# Side-chain requirements for a minibinder against an Acinetobacter DUF2845 protein

The surface covered by the binder centred on an exposed β-strand of a DUF2845 domain-containing protein from an unclassified Acinetobacter. An arginine-rich helix and loop lay toward one end of this strand, and aromatic and acidic side chains toward the other. All structures and binding effects described here were computed, not measured.

Target sequence: MKYLIFGVILAFCTTAYAANDSRSVRSPDGVIVILGDSRQKVLDAFRRDRPISVNNYFLDDGRVYGRATDYVYQVDNSNYTITVLRERVYRISWERR

Starting 90-residue minibinder: SNNEIPFKFTYPIKPPPGKEPTKEDVAKAIKELAKSDAFSQGNLTDDETKDLKKQFLEEGKKQGYSKDSILKSKSGKYYLQVRIKFKYKQ

Predicted structure:
């Protein structure tokens, strides 16, 4: 059996491992998504964009709990990860390709 | 073929304390996740969403039975992880 370091996703809480935090992202269609935006806003902003991946999970770090989704999109030369927690954008991070 | 998007679904499995997950525990986790809104995400049509959910149910049984999809954290919690390569419809 393989151990998932699921609780170590505490990188949300204190440390961005190899990724850069951002408060916003501009979609290729020119729509700005910010922290606190709805899931629907993310989907609409990226309506014409195929995500690189979609990861659905439960976030549980002792302080924050809920269903989360990581949407990964390529925007320019970067991969943006938009984390939606309980239907609101919880974190936006990016990593240069 | 090459127009596949990887979806990953991770969900807690709750076996009795001190016990490893059984097939029944995995089946419950699959059902609980299938009732969630996890499948109405992304830029999918209603038909594609139904297809993704159908694929999840099929793959969840296959992967869950093999235990390749069962993960254990350092704290001893168990999680189901199902991976699907989903093909967009034209």
């Amino acid at each position: 059996m393989k151990y998932l370091i699921f609780g170590v996703i505490l990188a949300f809480c204190t440390t961005a491992y190899a990724a850069n935090d951002s408060r916003s992202v501009r979609s290729p269609d020119g729509v700005i998504v910010i922290l606190g935006d709805s899931r629907q806003k993310v989907l609409d902003a990226f309506r014409r964009d195929r995500p690189i991946s979609v990861n659905n999970y439960f976030l549980d770090d002792g302080r924050v709990y809920g269903r989360a989704t990581d949407y990964v999109y390529q925007v320019d030369n970067s991969n943006y990860t938009i984390t939606v927690l309980r239907e609101r954008v919880y974190r936006i991070s990016w990593e240069r390709r | 073929s090459n127009n596949e998007i990887p979806f990953k679904f991770t969900y807690p499995i709750k076996p009795p304390p001190g016990k490893e997950p059984t097939k029944e525990d995995v089946a419950k986790a699959i059902k609980e996740l299938a009732k969630s809104d996890a499948f109405s995400q992304g830029n999918l049509t209603d038909d594609e969403t139904k297809d993704l959910k159908k694929q999840f149910l099929e793959e969840g049984k296959k992967q869950g039975y093999s235990k390749d999809s069962i993960l254990k954290s350092k704290s001893g919690k168990y999680y189901l992880q199902v991976r699907i390569k989903f093909k967009y419809k034209q």

Each design introduced one or two swaps into the parent sequence, meaning the best design up to that point.

## The paired strand and its neighbours

The first design was F7→V + T10→S. Binder F7 rested against target V54, while T10 paired with the backbone of target N56 and touched Y57. Once both swaps were introduced, predicted binding became neither tighter nor weaker. V7 only grazed the target, but S10 kept threonine's contacts, consistent with a backbone role.

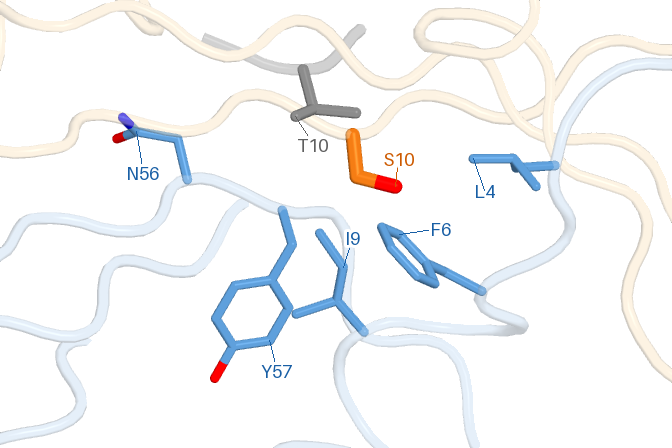
T10→S near target N56 and Y57, with the old side chain gray, the new one orange and target residues blue. In every panel, a dashed line is a polar contact in that particular model; the text counts only contacts that most of the models share.

F7→L + N43→D altered the same V54 contact and a binder loop asparagine that hydrogen-bonded to the target backbone at F46, R47 and D49. When these swaps entered the parent sequence, modelled binding was weakened. No reliable pose emerged, although aspartate's inability to donate side-chain hydrogen bonds offered one possible cause.

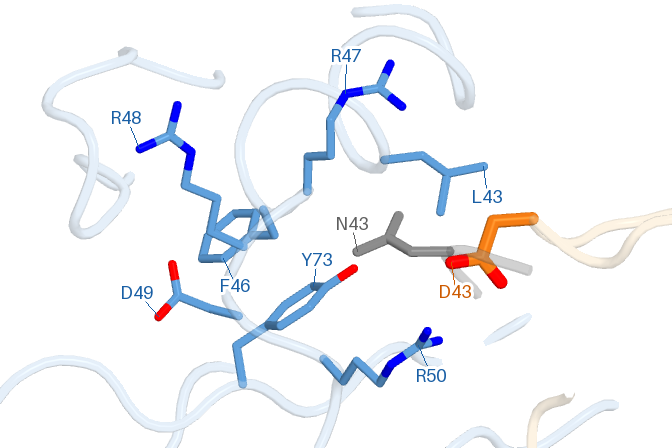
N43→D beside target F46, R47 and D49.

Y11→W enlarged a binder residue that skimmed target R67. The swap left predicted binding essentially unchanged. W11 lay more fully against R67, apparently without benefit.

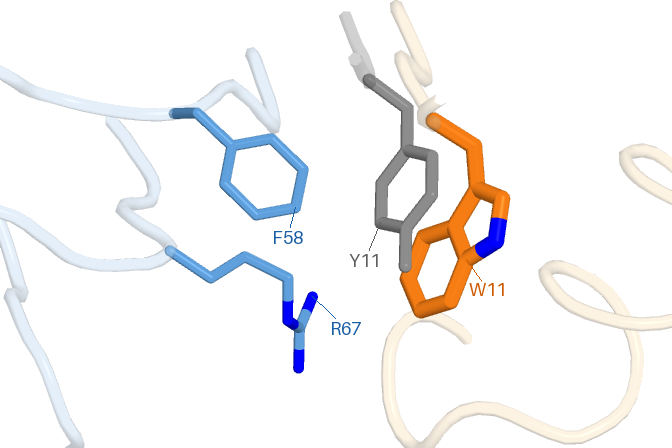
Y11→W with target F58 and R67.

P12→E replaced a binder proline seated on target F58. Computed binding strength seemed lower than for the parent sequence. Glutamate merely brushed target Y65, suggesting that the lost nonpolar contact with F58 mattered.

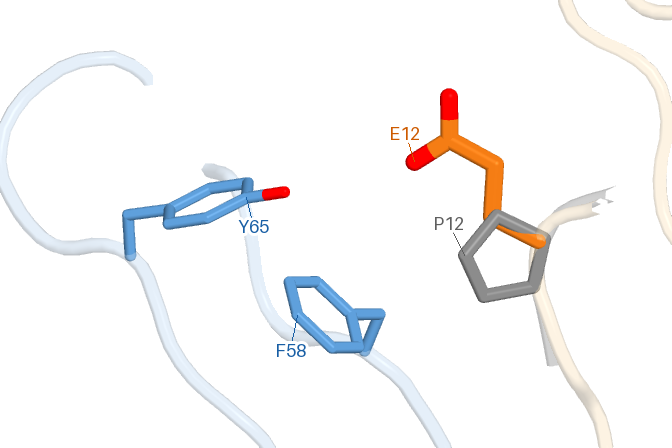
P12→E with target F58 and Y65.

T10→P + I70→V changed the binder residue paired with target N56 and another without lasting target contact. With both in place, the binder was predicted to underperform the parent sequence by far. Its pose was uncertain, but proline lacks an amide hydrogen and plausibly disrupted strand pairing.

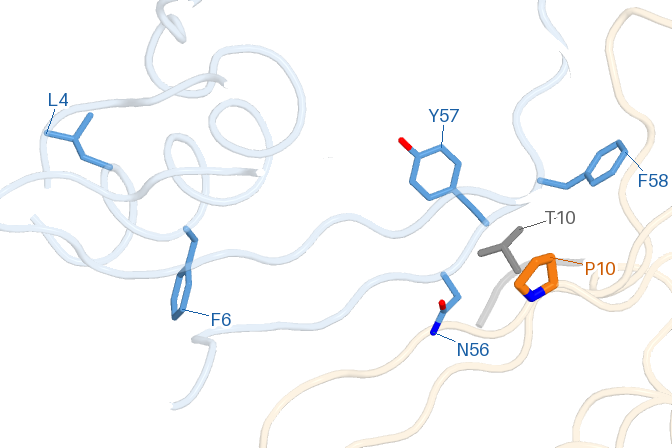
T10→P near target N56, Y57 and F58.

## The binder loops and flanking contacts

G42→N added a side chain where the binder loop lightly touched target L43 and Y71. Once it was introduced, predicted binding became far tighter, and this design became the parent sequence. N42 itself made only glancing contacts, but binder K8 and T10 gained hydrogen bonds to target N56, as did Q41 to target Y71. Binder D37 also no longer sat near the like charge of target E87. Replacing flexible glycine may have steadied the loop.

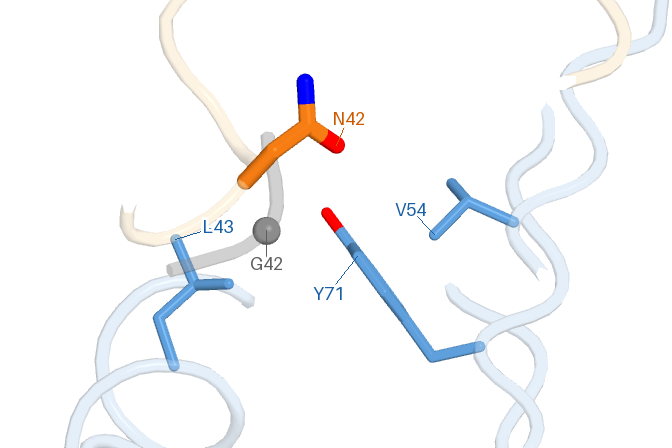
G42→N with target L43, V54 and Y71.

N42→Q lengthened this side chain, which grazed target L43, V54 and Y71. When it entered the parent sequence, computed binding was weakened. Glutamine added only a faint contact with target N56, and its extra length perhaps fitted poorly.

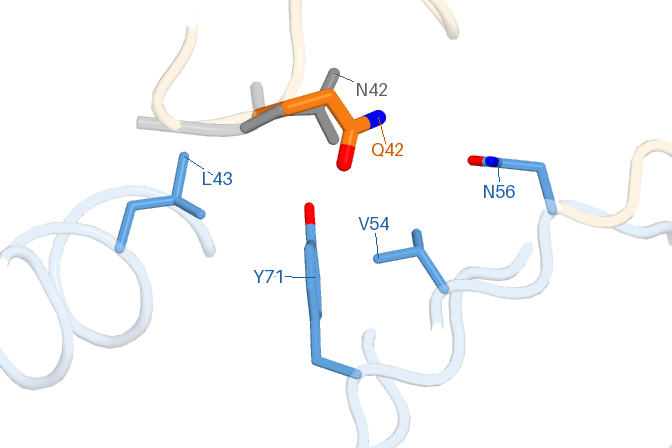
N42→Q with target L43, V54, N56 and Y71.

F7→V + Y88→K removed the binder rings lying on target V54 and R50, respectively. The pair greatly weakened predicted binding. V7 scarcely reached V54, and K88 placed a positive charge beside R50. Since V7 had been tolerated in another background, repulsion was the likelier cause, though it was not isolated.

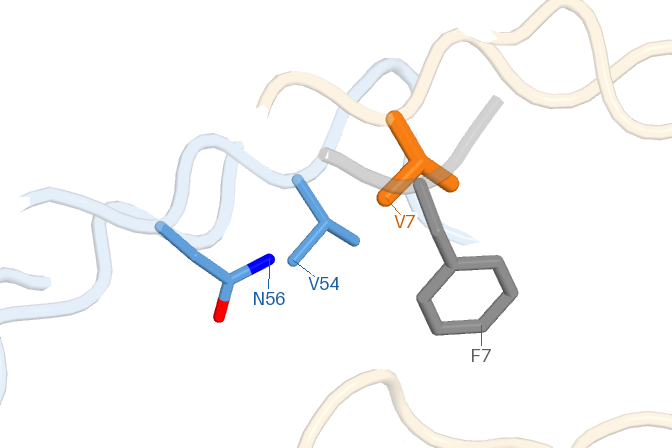
F7→V with target V54 and N56.

N42→V put a branched, nonpolar group in place of the binder amide near target L43, V54 and Y71. Modelled binding strength seemed level with the parent sequence, so N42 stayed. Valine settled against V54, while binder K8 lost a backbone bond to target N56. Compact size apparently mattered more than polarity here.

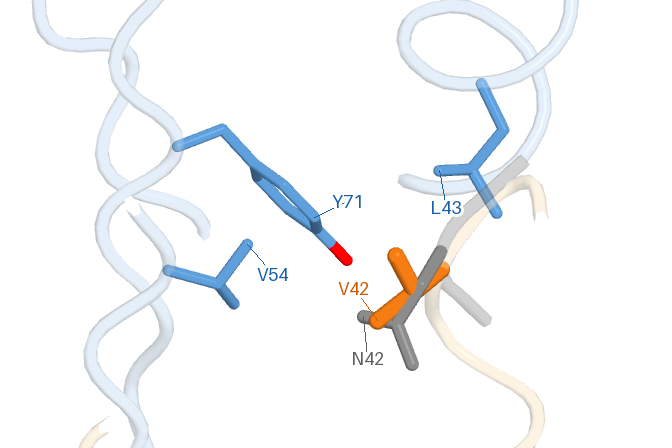
N42→V with target L43, V54 and Y71.

Y11→W + Y88→W replaced binder Y11, by then without stable target contact, and Y88, which lay on target R50. With both tryptophans in place, the binder outperformed the parent sequence in predicted binding, and both were kept. W88 covered target R50 and P51, W11 skimmed target F58 and R67, and binder Q41 gained a hydrogen bond to target E87. The earlier neutrality of Y11→W pointed tentatively to the broader ring at 88.

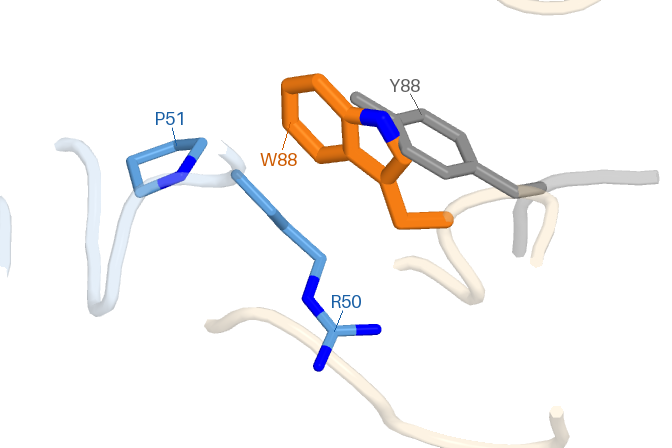
Y88→W with target R50 and P51.

## The face of the target sheet

P12→F + L71→Y changed the proline on target F58 and binder L71, which had no persistent target contact. Once they were introduced, the modelled binder became neither tighter nor weaker, and neither was retained. F12 hardly met F58, so the larger ring apparently added no useful packing.

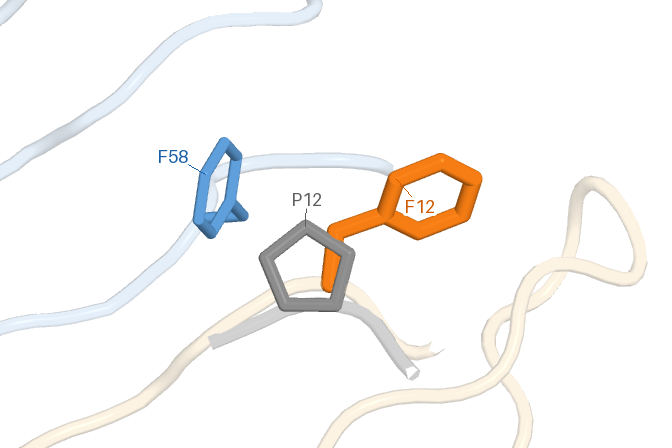
P12→F with target F58.

L33→F + Q41→P combined a binder helix position outside the interface with the loop glutamine that hydrogen-bonded to target R39, R67 and E87. When both entered the parent sequence, predicted binding was severely weakened. F33 made no lasting contact. P41 still touched R39 and kept the backbone bond to target Y71, but glutamine's other bonds vanished, a plausible source of the loss.

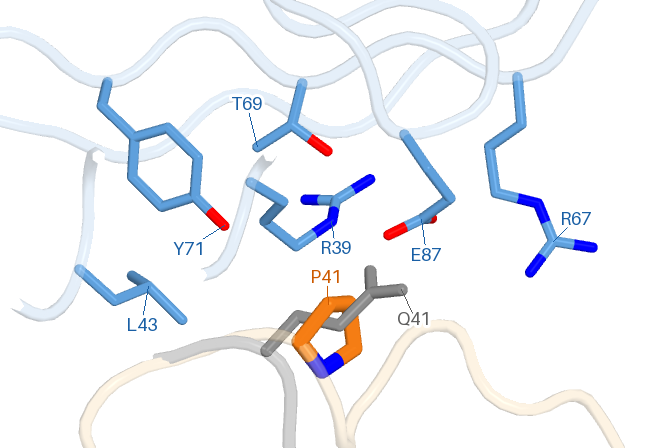
Q41→P among target R39, R67, Y71 and E87.

F9→L + L71→F exchanged the binder ring lying over target N56, along with the noncontacting leucine. The swaps weakened computed binding. L9 barely reached N56, binder K8 lost a backbone bond to it, and F71 stayed clear of the target. Reduced cover over the paired strands may have been responsible.

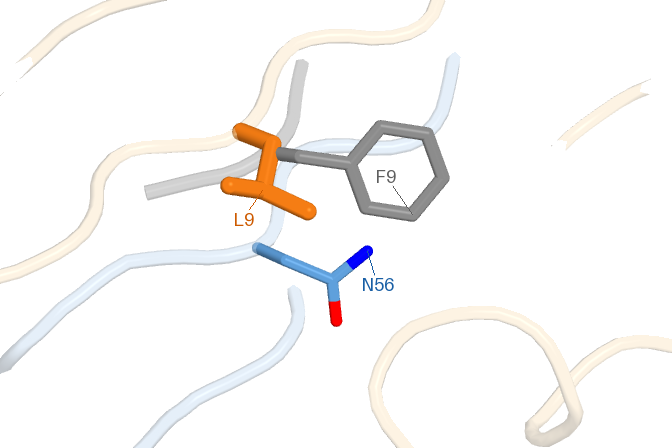
F9→L with target N56.

Q41→P was next made alone, again removing the amide that engaged target R39, R67 and E87. Predicted binding strength seemed far lower than for the parent sequence, so this swap sufficed without L33→F. Bonds from binder K8 and T10 to target N56 disappeared in both proline designs, suggesting that the disturbance spread from loop to strand.

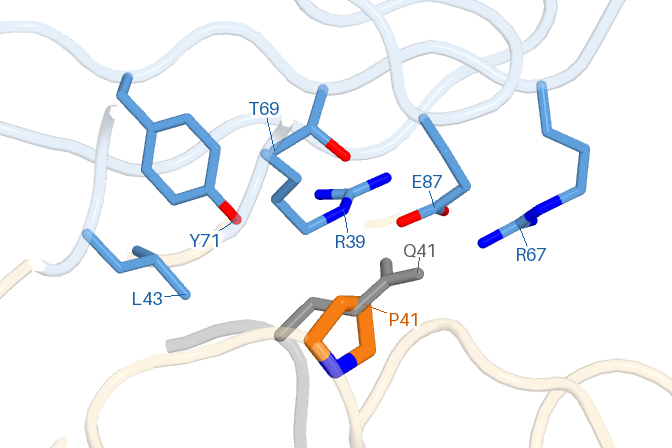
Q41→P with target R39, L43, R67, Y71 and E87.

F7→K + L71→M placed a charge at the binder's contact with target V54 and again varied the noncontacting leucine. With these in place, the binder was predicted to fall far short of the parent sequence. The pose shifted, with K7 only brushing target N55 and M71 meeting target F6. Lysine probably suited the nonpolar V54 poorly, although the swaps were not separated.

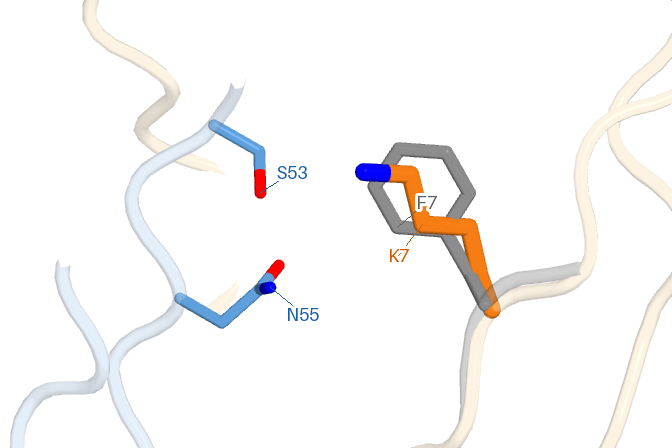
F7→K near target S53 and N55, with the old binder laid onto the new pose.

A38→I + L71→V enlarged a binder alanine that grazed target R67 and shortened the same leucine. Once both were introduced, expected affinity neither rose nor fell, and the parent sequence stood. I38 leaned on target N56 while binder F9 lost that contact, perhaps an even trade.

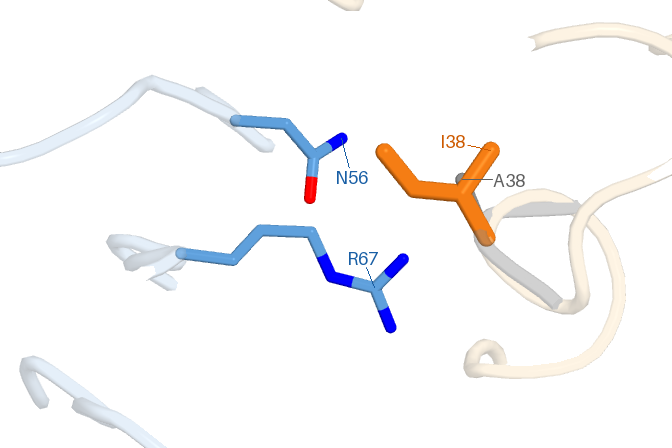
A38→I with target N56 and R67.

## The charged borders of the site

P6→D + K77→R altered a binder proline that touched target S53 and paired with V54, and a lysine salt-bridged to target D60. When they entered the parent sequence, predicted binding was improved, and both were carried forward. D6 extended backbone pairing to target I52, presumably through the amide hydrogen that proline lacked. R77 kept the salt bridge and reached target Y65, while binder E48 gained a salt bridge to target R50. Either swap could have supplied the benefit.

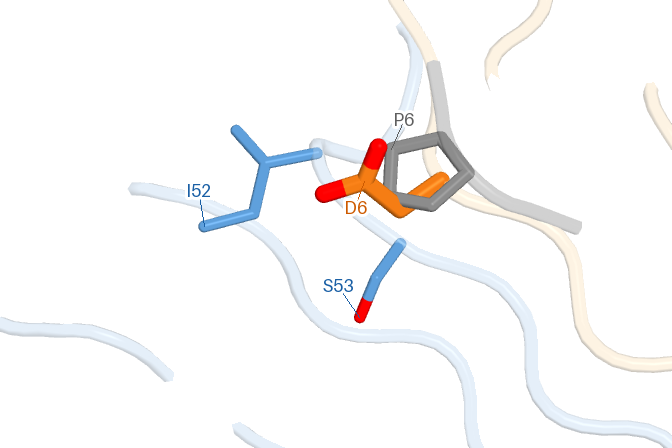
P6→D with target I52 and S53.

L44→F + E48→D changed binder residues that met target R50 through packing and a salt bridge, respectively. Together they weakened modelled binding. Neither replacement held a steady target contact, possibly because aspartate was too short and phenylalanine too bulky.

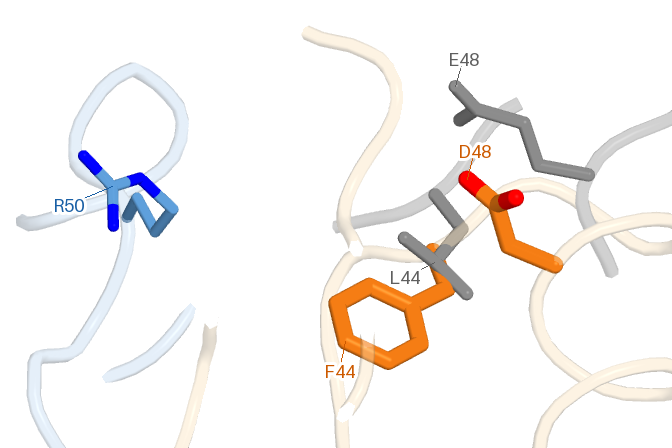
L44→F + E48→D with target R50.

## The interface as a whole

The best design carried P6→D + Y11→W + G42→N + K77→R + Y88→W. It was predicted to bind far better than the starting sequence, through a confidently modelled interface.

Final sequence: SNNEIDFKFTWPIKPPPGKEPTKEDVAKAIKELAKSDAFSQNNLTDDETKDLKKQFLEEGKKQGYSKDSILKSKSGRYYLQVRIKFKWKQ

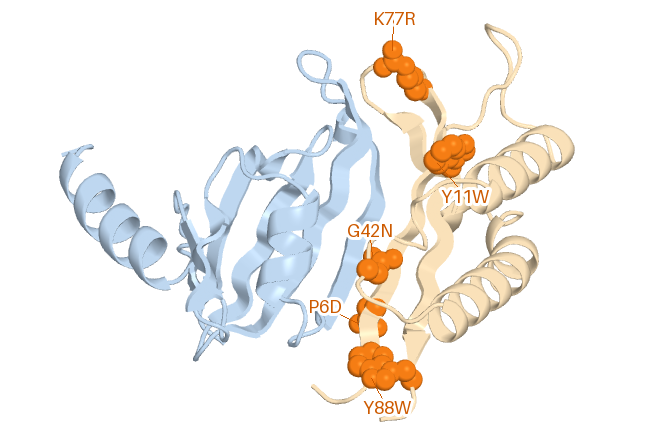
The final complex, with the target pale blue, the binder pale orange and side chains differing from the start as orange spheres.

The predictions favored a binder strand whose positions 6, 8 and 10 paired with the backbone of target I52, V54 and N56. Along it, they favored phenylalanines at 7 and 9 over target V54 and N56, although valine at 7 was tolerated once, and a nonpolar residue at 12 beside target F58. The binder loop fared best with glutamine at 41, compact asparagine or valine at 42, and asparagine at 43. At the borders, the preferred design surrounded target R50 with I5, L44, E48 and W88, and met target D60 with R77 and the hydroxyl-bearing S73, S75 and Y79.

Single swaps argued against proline at binder position 41, glutamate at 12, and glycine or glutamine at 42. Less directly, predictions for paired swaps disfavored proline at 10, lysine at 7 or 88, leucine at 7 or 9, aspartate at 43, and replacements at 44 and 48 that gave up contact with target R50.